Student: What is the target?

Tutor: A bacterial four-helix bundle protein, or possibly one domain of it.

Student: Here are the sequences.

Target: MGYVLKRRSWAEETRHSLYQARYEEGTSFLDEVSEQIGRRFFLLKRLWWAIEDQNAKRIAQCEAAYFVAVEDWNALYWRNRNKIRLLAGEDQASDFLDYKDNNSGDKPNSLHYKFVIAHRKVMAAKSDMRLSDDAKRQVTELNMKCLVFLERLTSTFIERAMALRLLEIPTGPGGTEQAGAMDAKSIRH

Starting minibinder, 63 residues: RDISARALLQLFKFVFRKFMKTNSDDDDDDDDDFDDDDDDWFNFDFFVPLIRPFIKAMRKALR

Backbone model:
Amino acid sequence: MGYVLKRRSWAEETRHSLYQARYEEGTSFLDEVSEQIGRRFFLLKRLWWAIEDQNAKRIAQCEAAYFVAVEDWNALYWRNRNKIRLLAGEDQASDFLDYKDNNSGDKPNSLHYKFVIAHRKVMAAKSDMRLSDDAKRQVTELNMKCLVFLERLTSTFIERAMALRLLEIPTGPGGTEQAGAMDAKSIRH
Amino acid sequence: RDISARALLQLFKFVFRKFMKTNSDDDDDDDDDFDDDDDDWFNFDFFVPLIRPFIKAMRKALR
Repeated sequence: MGYVLKRRSWAEETRHSLYQARYEEGTSFLDEVSEQIGRRFFLLKRLWWAIEDQNAKRIAQCEAAYFVAVEDWNALYWRNRNKIRLLAGEDQASDFLDYKDNNSGDKPNSLHYKFVIAHRKVMAAKSDMRLSDDAKRQVTELNMKCLVFLERLTSTFIERAMALRLLEIPTGPGGTEQAGAMDAKSIRH
Repeated sequence: RDISARALLQLFKFVFRKFMKTNSDDDDDDDDDFDDDDDDWFNFDFFVPLIRPFIKAMRKALR
């Protein structure tokens, strides 16, 4: 029975589908981790405002919502670190959570431990309002860290996706980019 | 296609730099009860939602 089996076309369709599935998985993760970061930060900031207001009822409500976000974070941060490493590399994974920061005292650099320090400062301000300005400073620094982290994660994921796209598509008639990269054998001789 | 993807990435980085510059170039000399929390809220709440549209546009450029 003559069936036209497109072995090369099937292989191209399979590689294209795998590339698209990996891209969609990565973008779904970026969306998820962005929401987790945003939710934890926003609820921490709301809690700090409630503490600044000295409104005990509002503090209790904000704490309840905030602690749910902390629990969700703690259930997922190991998985999130591993996905960041796979999608954007070890440098970005260390920027998310660097195990050396657990021993760095009060000056962590990674996002996870900046959340931990900001959490401690906000809770300390709940017990002692003289610490409210220090808590605000830590929340402000955490806000900037969240923004920088998310931009770098997104840009790094995209840069890696662009590089993988180029490696998976051989340079045919448009191979001048590869010829430029092979300058050692170029016209300079 | 690769030119479109690079342009989209540069636009994303440009938008981020603009958000960061607005934050850093605000005068701290305001005596009229300027609310720094509104600035923090504005930057975070506006930049993060831009990630999804950027990713969708980039998917098309990298198709």

Where is the site?

Tutor: On the target's helices, where nonpolar L30, L147, I158 and M162 lie among charged residues such as E24, D31 and E159. The binder meets it with two helices and a connecting loop. All structures and binding outcomes here are computed, not measured.

Student: The first round changes the binder's D to F at position 33. Is the variant predicted to hold on more tightly?

Tutor: Seemingly yes, and it becomes the current lead. Neither loop residue touches the target steadily, but binder W41 gains packing on target V139 and T140 and a hydrogen bond to T140. Any benefit is probably indirect.

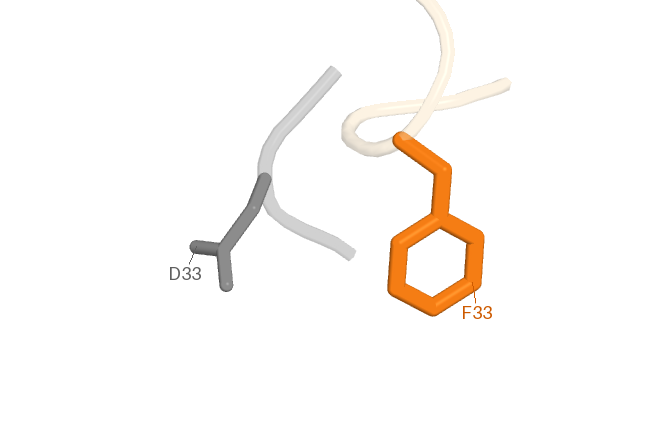
D to F at position 33, with the old side chain gray and the new orange; target residues, blue in these close-ups, are too distant to appear. In every panel, a dashed line is a polar contact in that particular model; the description keeps to bonds found in a majority of the models.

Student: What is the expected affinity change for L to V at position 9?

Tutor: A large decrease. Leucine in the first helix rests against target S155 and E159, whereas the variant has no reliable placement. Valine is shorter and less suited to helices; either could matter.

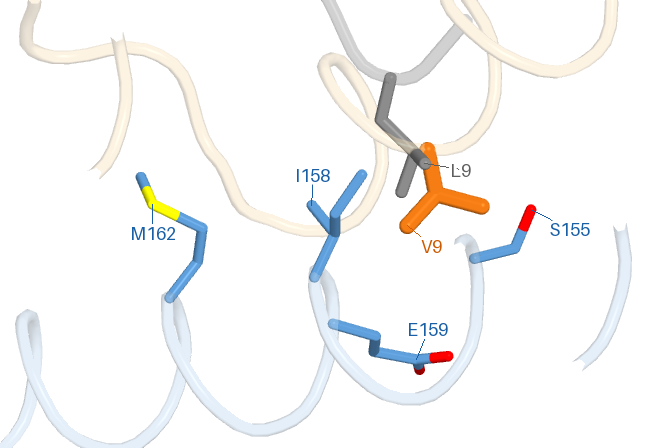
L to V at position 9, with target S155, I158, E159 and M162.

Student: Do W to R at position 41 and M to F at position 58 improve or worsen predicted binding?

Tutor: They worsen it greatly, leaving the complex uncertain. Binder W41 lay against target F41, W48, W49 and V139, and binder M58 against target I158 and M162. Charge in the first patch or bulk in the second could be responsible.

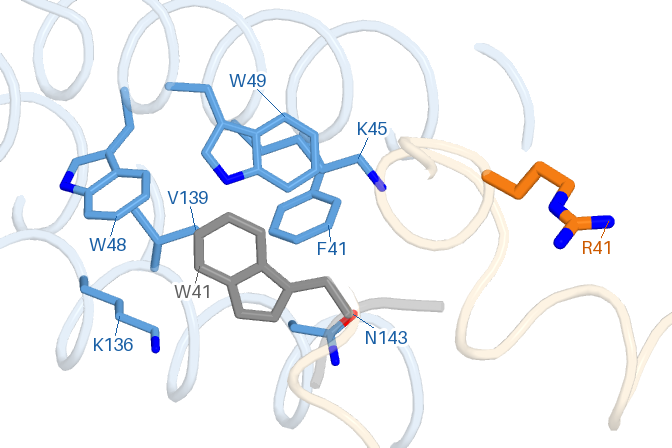
W to R at position 41, with target F41, W48, W49 and V139.

Student: Does F to Y at position 12 tighten the modelled grip?

Tutor: Seemingly not; it loosens sharply, and no dependable pose emerges. The first-helix phenylalanine packs against target E151 and T154. Tyrosine adds only a hydroxyl, so there may be little room or no partner for it.

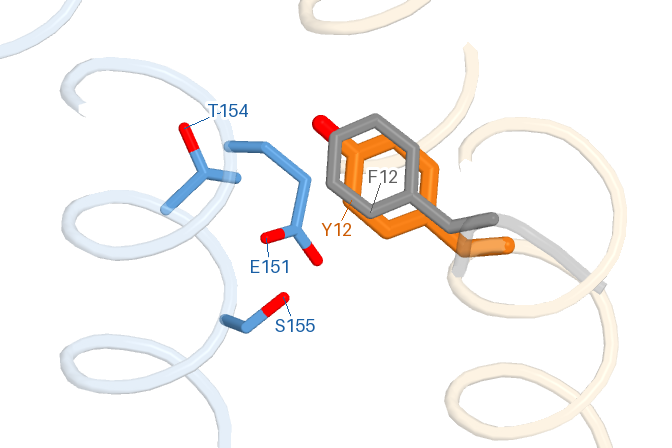
F to Y at position 12, with target E151, T154 and S155.

Student: What affinity change is expected from D to M at position 40?

Tutor: An increase, making this the current lead. The loop gives up a salt bridge to target K136, and methionine only grazes target T140. Those contacts don't explain the gain.

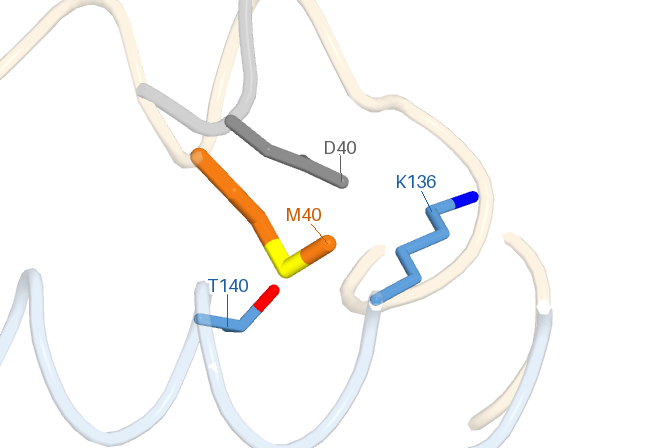
D to M at position 40, with target K136 and T140.

Student: Next come R to W at position 1, F to Q at position 12, W to F at position 41 and R to W at position 63. Is predicted binding better or worse?

Tutor: Much worse, with no convincing arrangement. Binder R1 and R63 were near target R165, F12 lay on target E151 and T154, and W41 hydrogen-bonded to target T140, which phenylalanine's ring cannot do. No single substitution can be blamed.

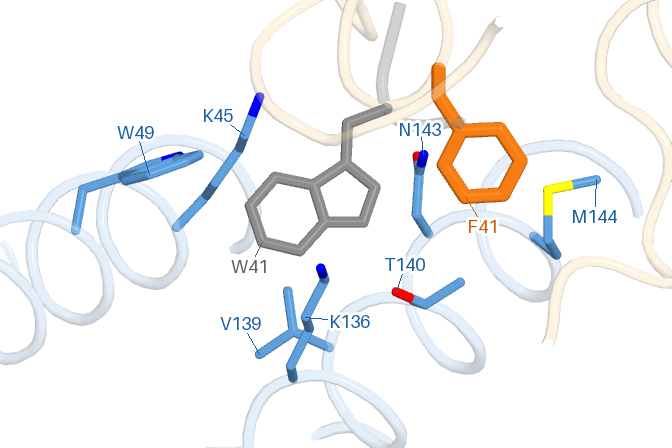
W to F at position 41, with target K45, W49, V139 and T140.

Student: Is D to Y at position 37 predicted to strengthen the hold?

Tutor: Seemingly not; it stays similar, so the current lead stands. The loop aspartate touched target W49 and paired with target K136. Tyrosine packs against that lysine instead, perhaps an even trade.

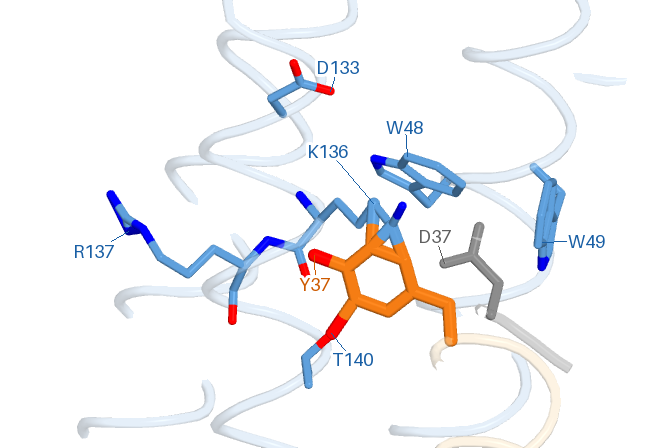
D to Y at position 37, with target W48, W49 and K136.

Student: What is the expected affinity change for V to R at position 48?

Tutor: A steep drop. Valine in the second helix sits against target L150, and the variant finds no trustworthy pose. A long, charged side chain may be hard to accommodate in this design.

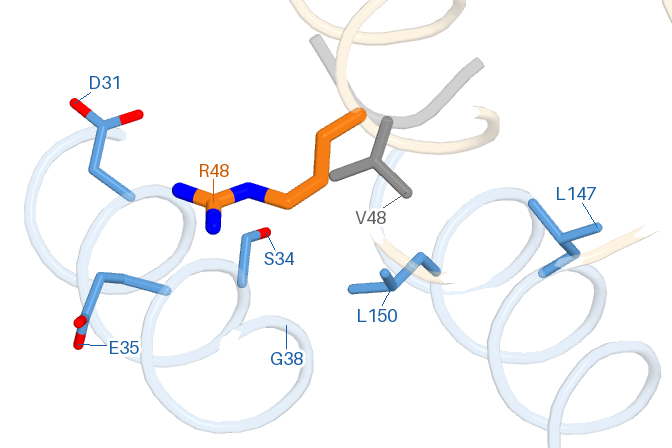
V to R at position 48, with target S34, G38 and L150.

Student: Do F to M at position 12 and R to H at position 63 help or hurt in the predictions?

Tutor: They hurt badly, and the binder's placement is unclear. Binder R63 contacted target R165 through a backbone hydrogen bond, while F12 laid its ring on target E151 and T154. I suspect the lost ring, but the pair cannot prove it.

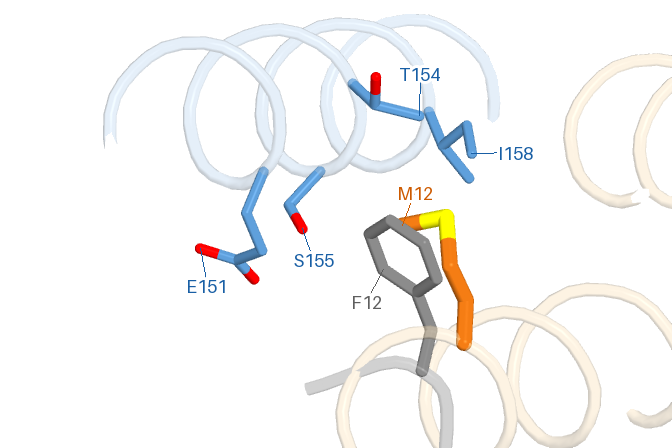
F to M at position 12, with target E151, T154 and I158.

Student: Now R to Y at position 6, D to S at position 35, F to K at position 47 and F to D at position 54. Is the modelled hold tighter?

Tutor: Seemingly not; it is far looser, without a credible pose. Binder R6 touched target M162, and D35 had no steady partner. Binder F47 covered target L147 and E151, and F54 covered target T154 and I158. Putting charges at both packing positions is a plausible cause, though not isolated.

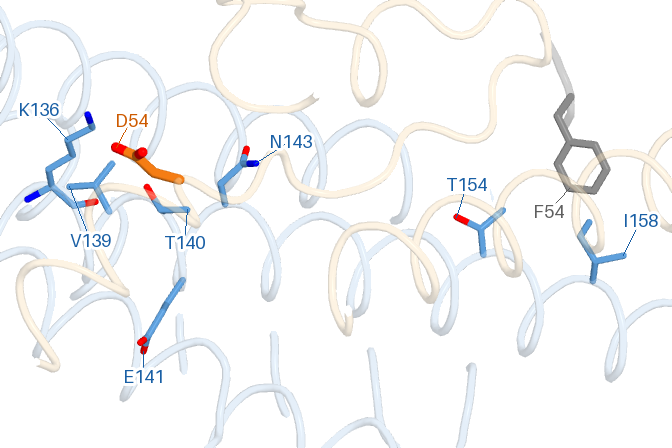
F to D at position 54, with target residues including T154 and I158.

Student: What affinity change is expected for M to A at position 58?

Tutor: None to speak of, and the current lead stays. Alanine in the second helix still reaches target I158, so length seems unnecessary here. Binder L62 gains contact with target A161, while binder R6 loses target M162.

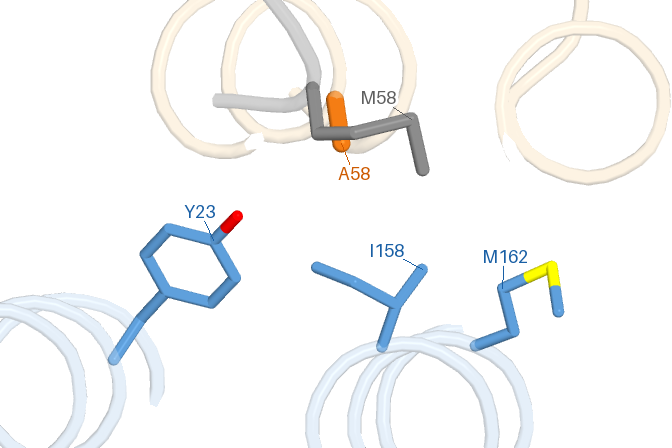
M to A at position 58, with target Y23, I158 and M162.

Student: Do D to L at position 2 and I to L at position 55 improve or worsen predicted binding?

Tutor: They improve it, and both enter the current lead. Aspartate barely reached target L166; binder L2 packs on it and R165. Binder L55 keeps target T27, L30 and the backbone hydrogen bond to Y23, trading packing on Y23 for F157 and I158. Either added nonpolar contact could be helping.

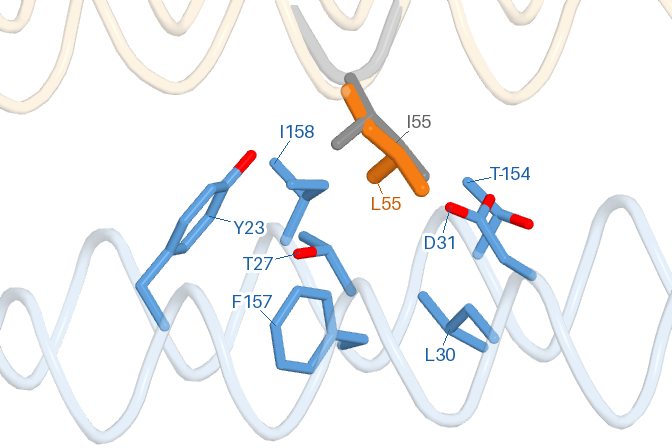
I to L at position 55, with target Y23, T27, L30, F157 and I158.

Student: On this current lead, does V to R at position 48 give a tighter predicted hold?

Tutor: Seemingly not; it loosens greatly again. Valine brushed target L150, while arginine only skims target D31 and E35. Binder W41 and N43 lose hydrogen bonds to target T140 and N143, suggesting a wider disturbance.

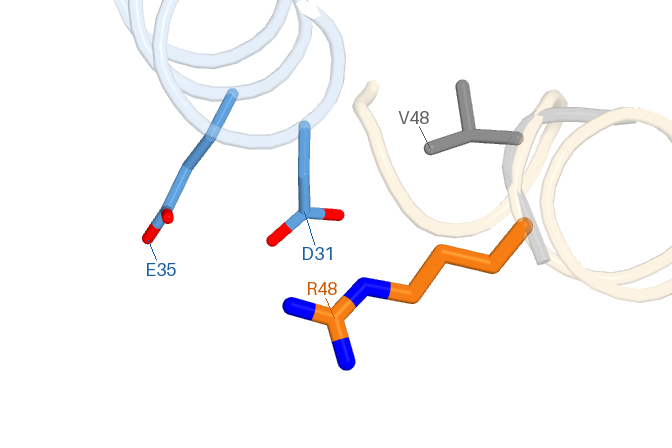
V to R at position 48, with target D31 and E35.

Student: What is the expected affinity change for W to N at position 41?

Tutor: A decrease. Tryptophan spread across target K45, W48, V139, T140 and neighbours, but asparagine makes no lasting contact. Binder F42 picks up target N143, apparently too little to replace the broad ring.

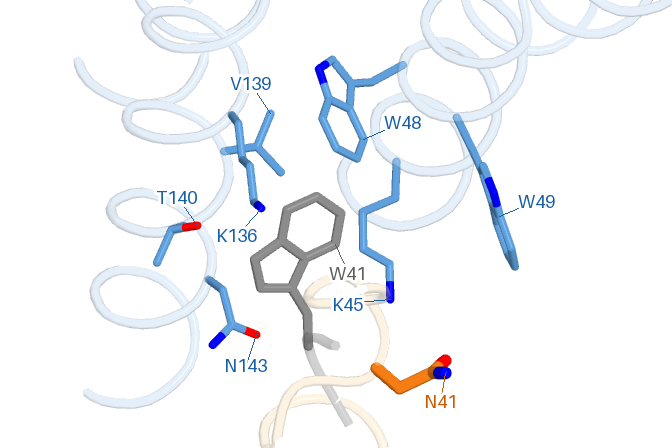
W to N at position 41, with target K45, W48, V139 and T140.

Student: Does D to Y at position 37 help or hurt predicted binding now?

Tutor: Neither; it looks neutral and isn't kept. Aspartate just grazed target W49. Tyrosine packs on W49 and K136, so extra contact need not bring a gain.

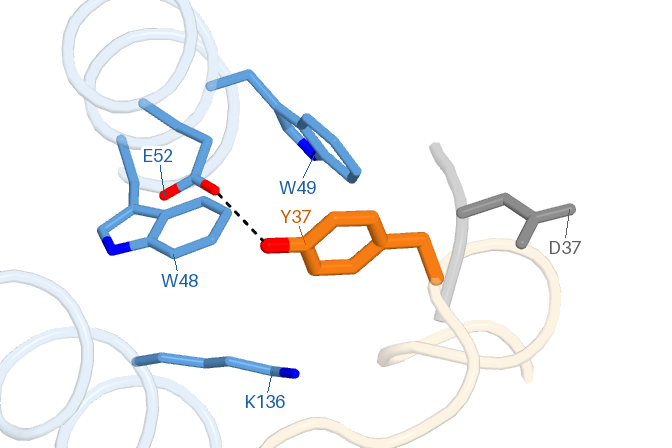
D to Y at position 37, with target W48, W49, E52 and K136.

Student: Is I to L at position 51 predicted to grip more tightly?

Tutor: Seemingly not; the grip weakens greatly. Isoleucine in the second helix lightly touched target S34, L150 and T154; leucine settles on T154. The hydrogen bonds to target T140 and N143 vanish, as does binder D45's salt bridge to target K45. The different branching may shift the helix.

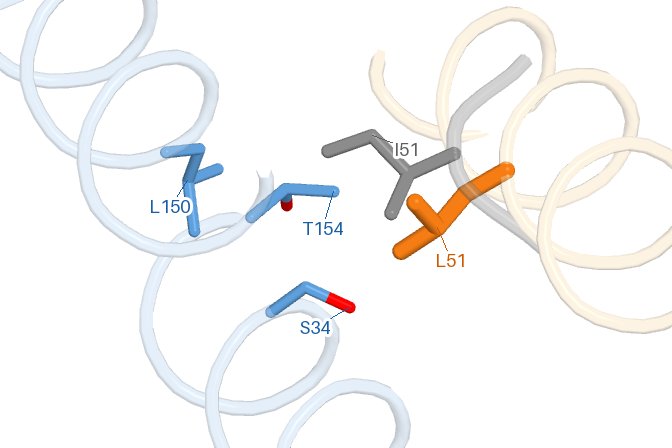
I to L at position 51, with target S34, L150 and T154.

Student: What affinity change is expected from A to E at position 7, D to Y at position 37, V to R at position 48 and R to S at position 63?

Tutor: An increase, and all four are kept. Binder R48 now hydrogen-bonds to target S34 and packs on G38 and L150, where valine only brushed L150. Binder E7 and Y37 have no steady contacts, and S63 gives up the backbone hydrogen bond to target R165. Binder F42 gains target F41 and K45, while binder L2 loses its packing. Since R48 alone fared badly, its fit seems to depend on context, and no substitution gets sole credit.

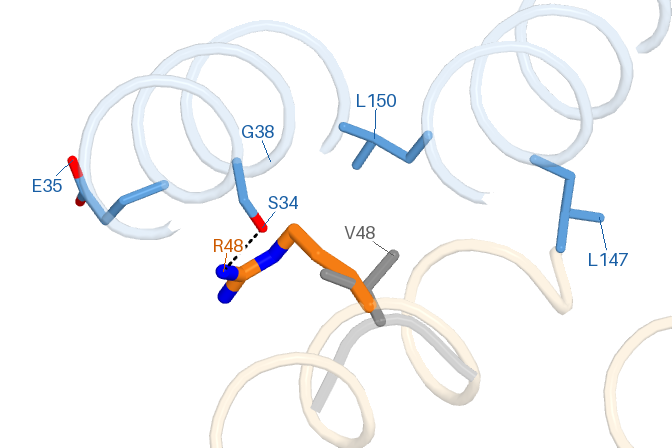
V to R at position 48, with target S34, G38, L147 and L150.

Student: Which design is best overall?

Tutor: That one, predicted to bind far better than the start, with a confidently modelled interface. It carries L2, E7, F33, Y37, M40, R48, L55 and S63.

Final sequence: RLISARELLQLFKFVFRKFMKTNSDDDDDDDDFFDDYDDMWFNFDFFRPLIRPFLKAMRKALS

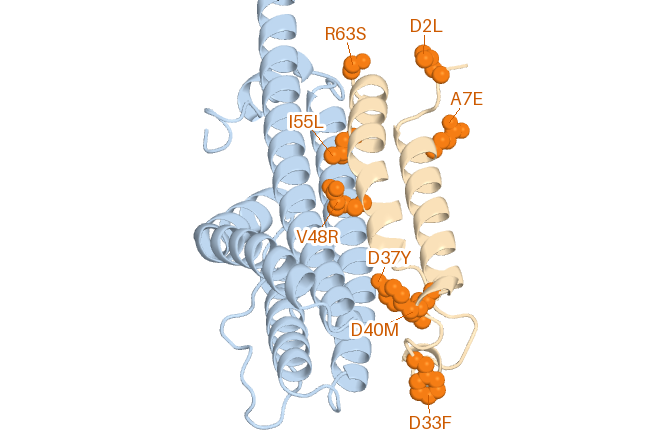
The final complex, with the target pale blue, the binder pale orange and the substituted side chains as orange spheres.

Student: So what does this target want?

Tutor: The predictions favor nonpolar side chains along its helices: binder L9, F12 and F16 over the stretch from target L147 to E159, and binder F44, F47, I51, F54 and L55 in the second helix. Position 58 can be small. Salt bridges flank this core, from binder K13, D45, R52 and R59 to target E159, K45, D31 and E24.

In the loop, they favor aromatics near target V139 and N143. Binder W41 beat asparagine, though F42 covers that patch in the final model. Removing aspartate at 33 and 40 also helped, with little direct contact.

They disfavor even conservative substitutions at 9, 12 and 51, arginine at 48 on its own and, less certainly, charges at 47 and 54.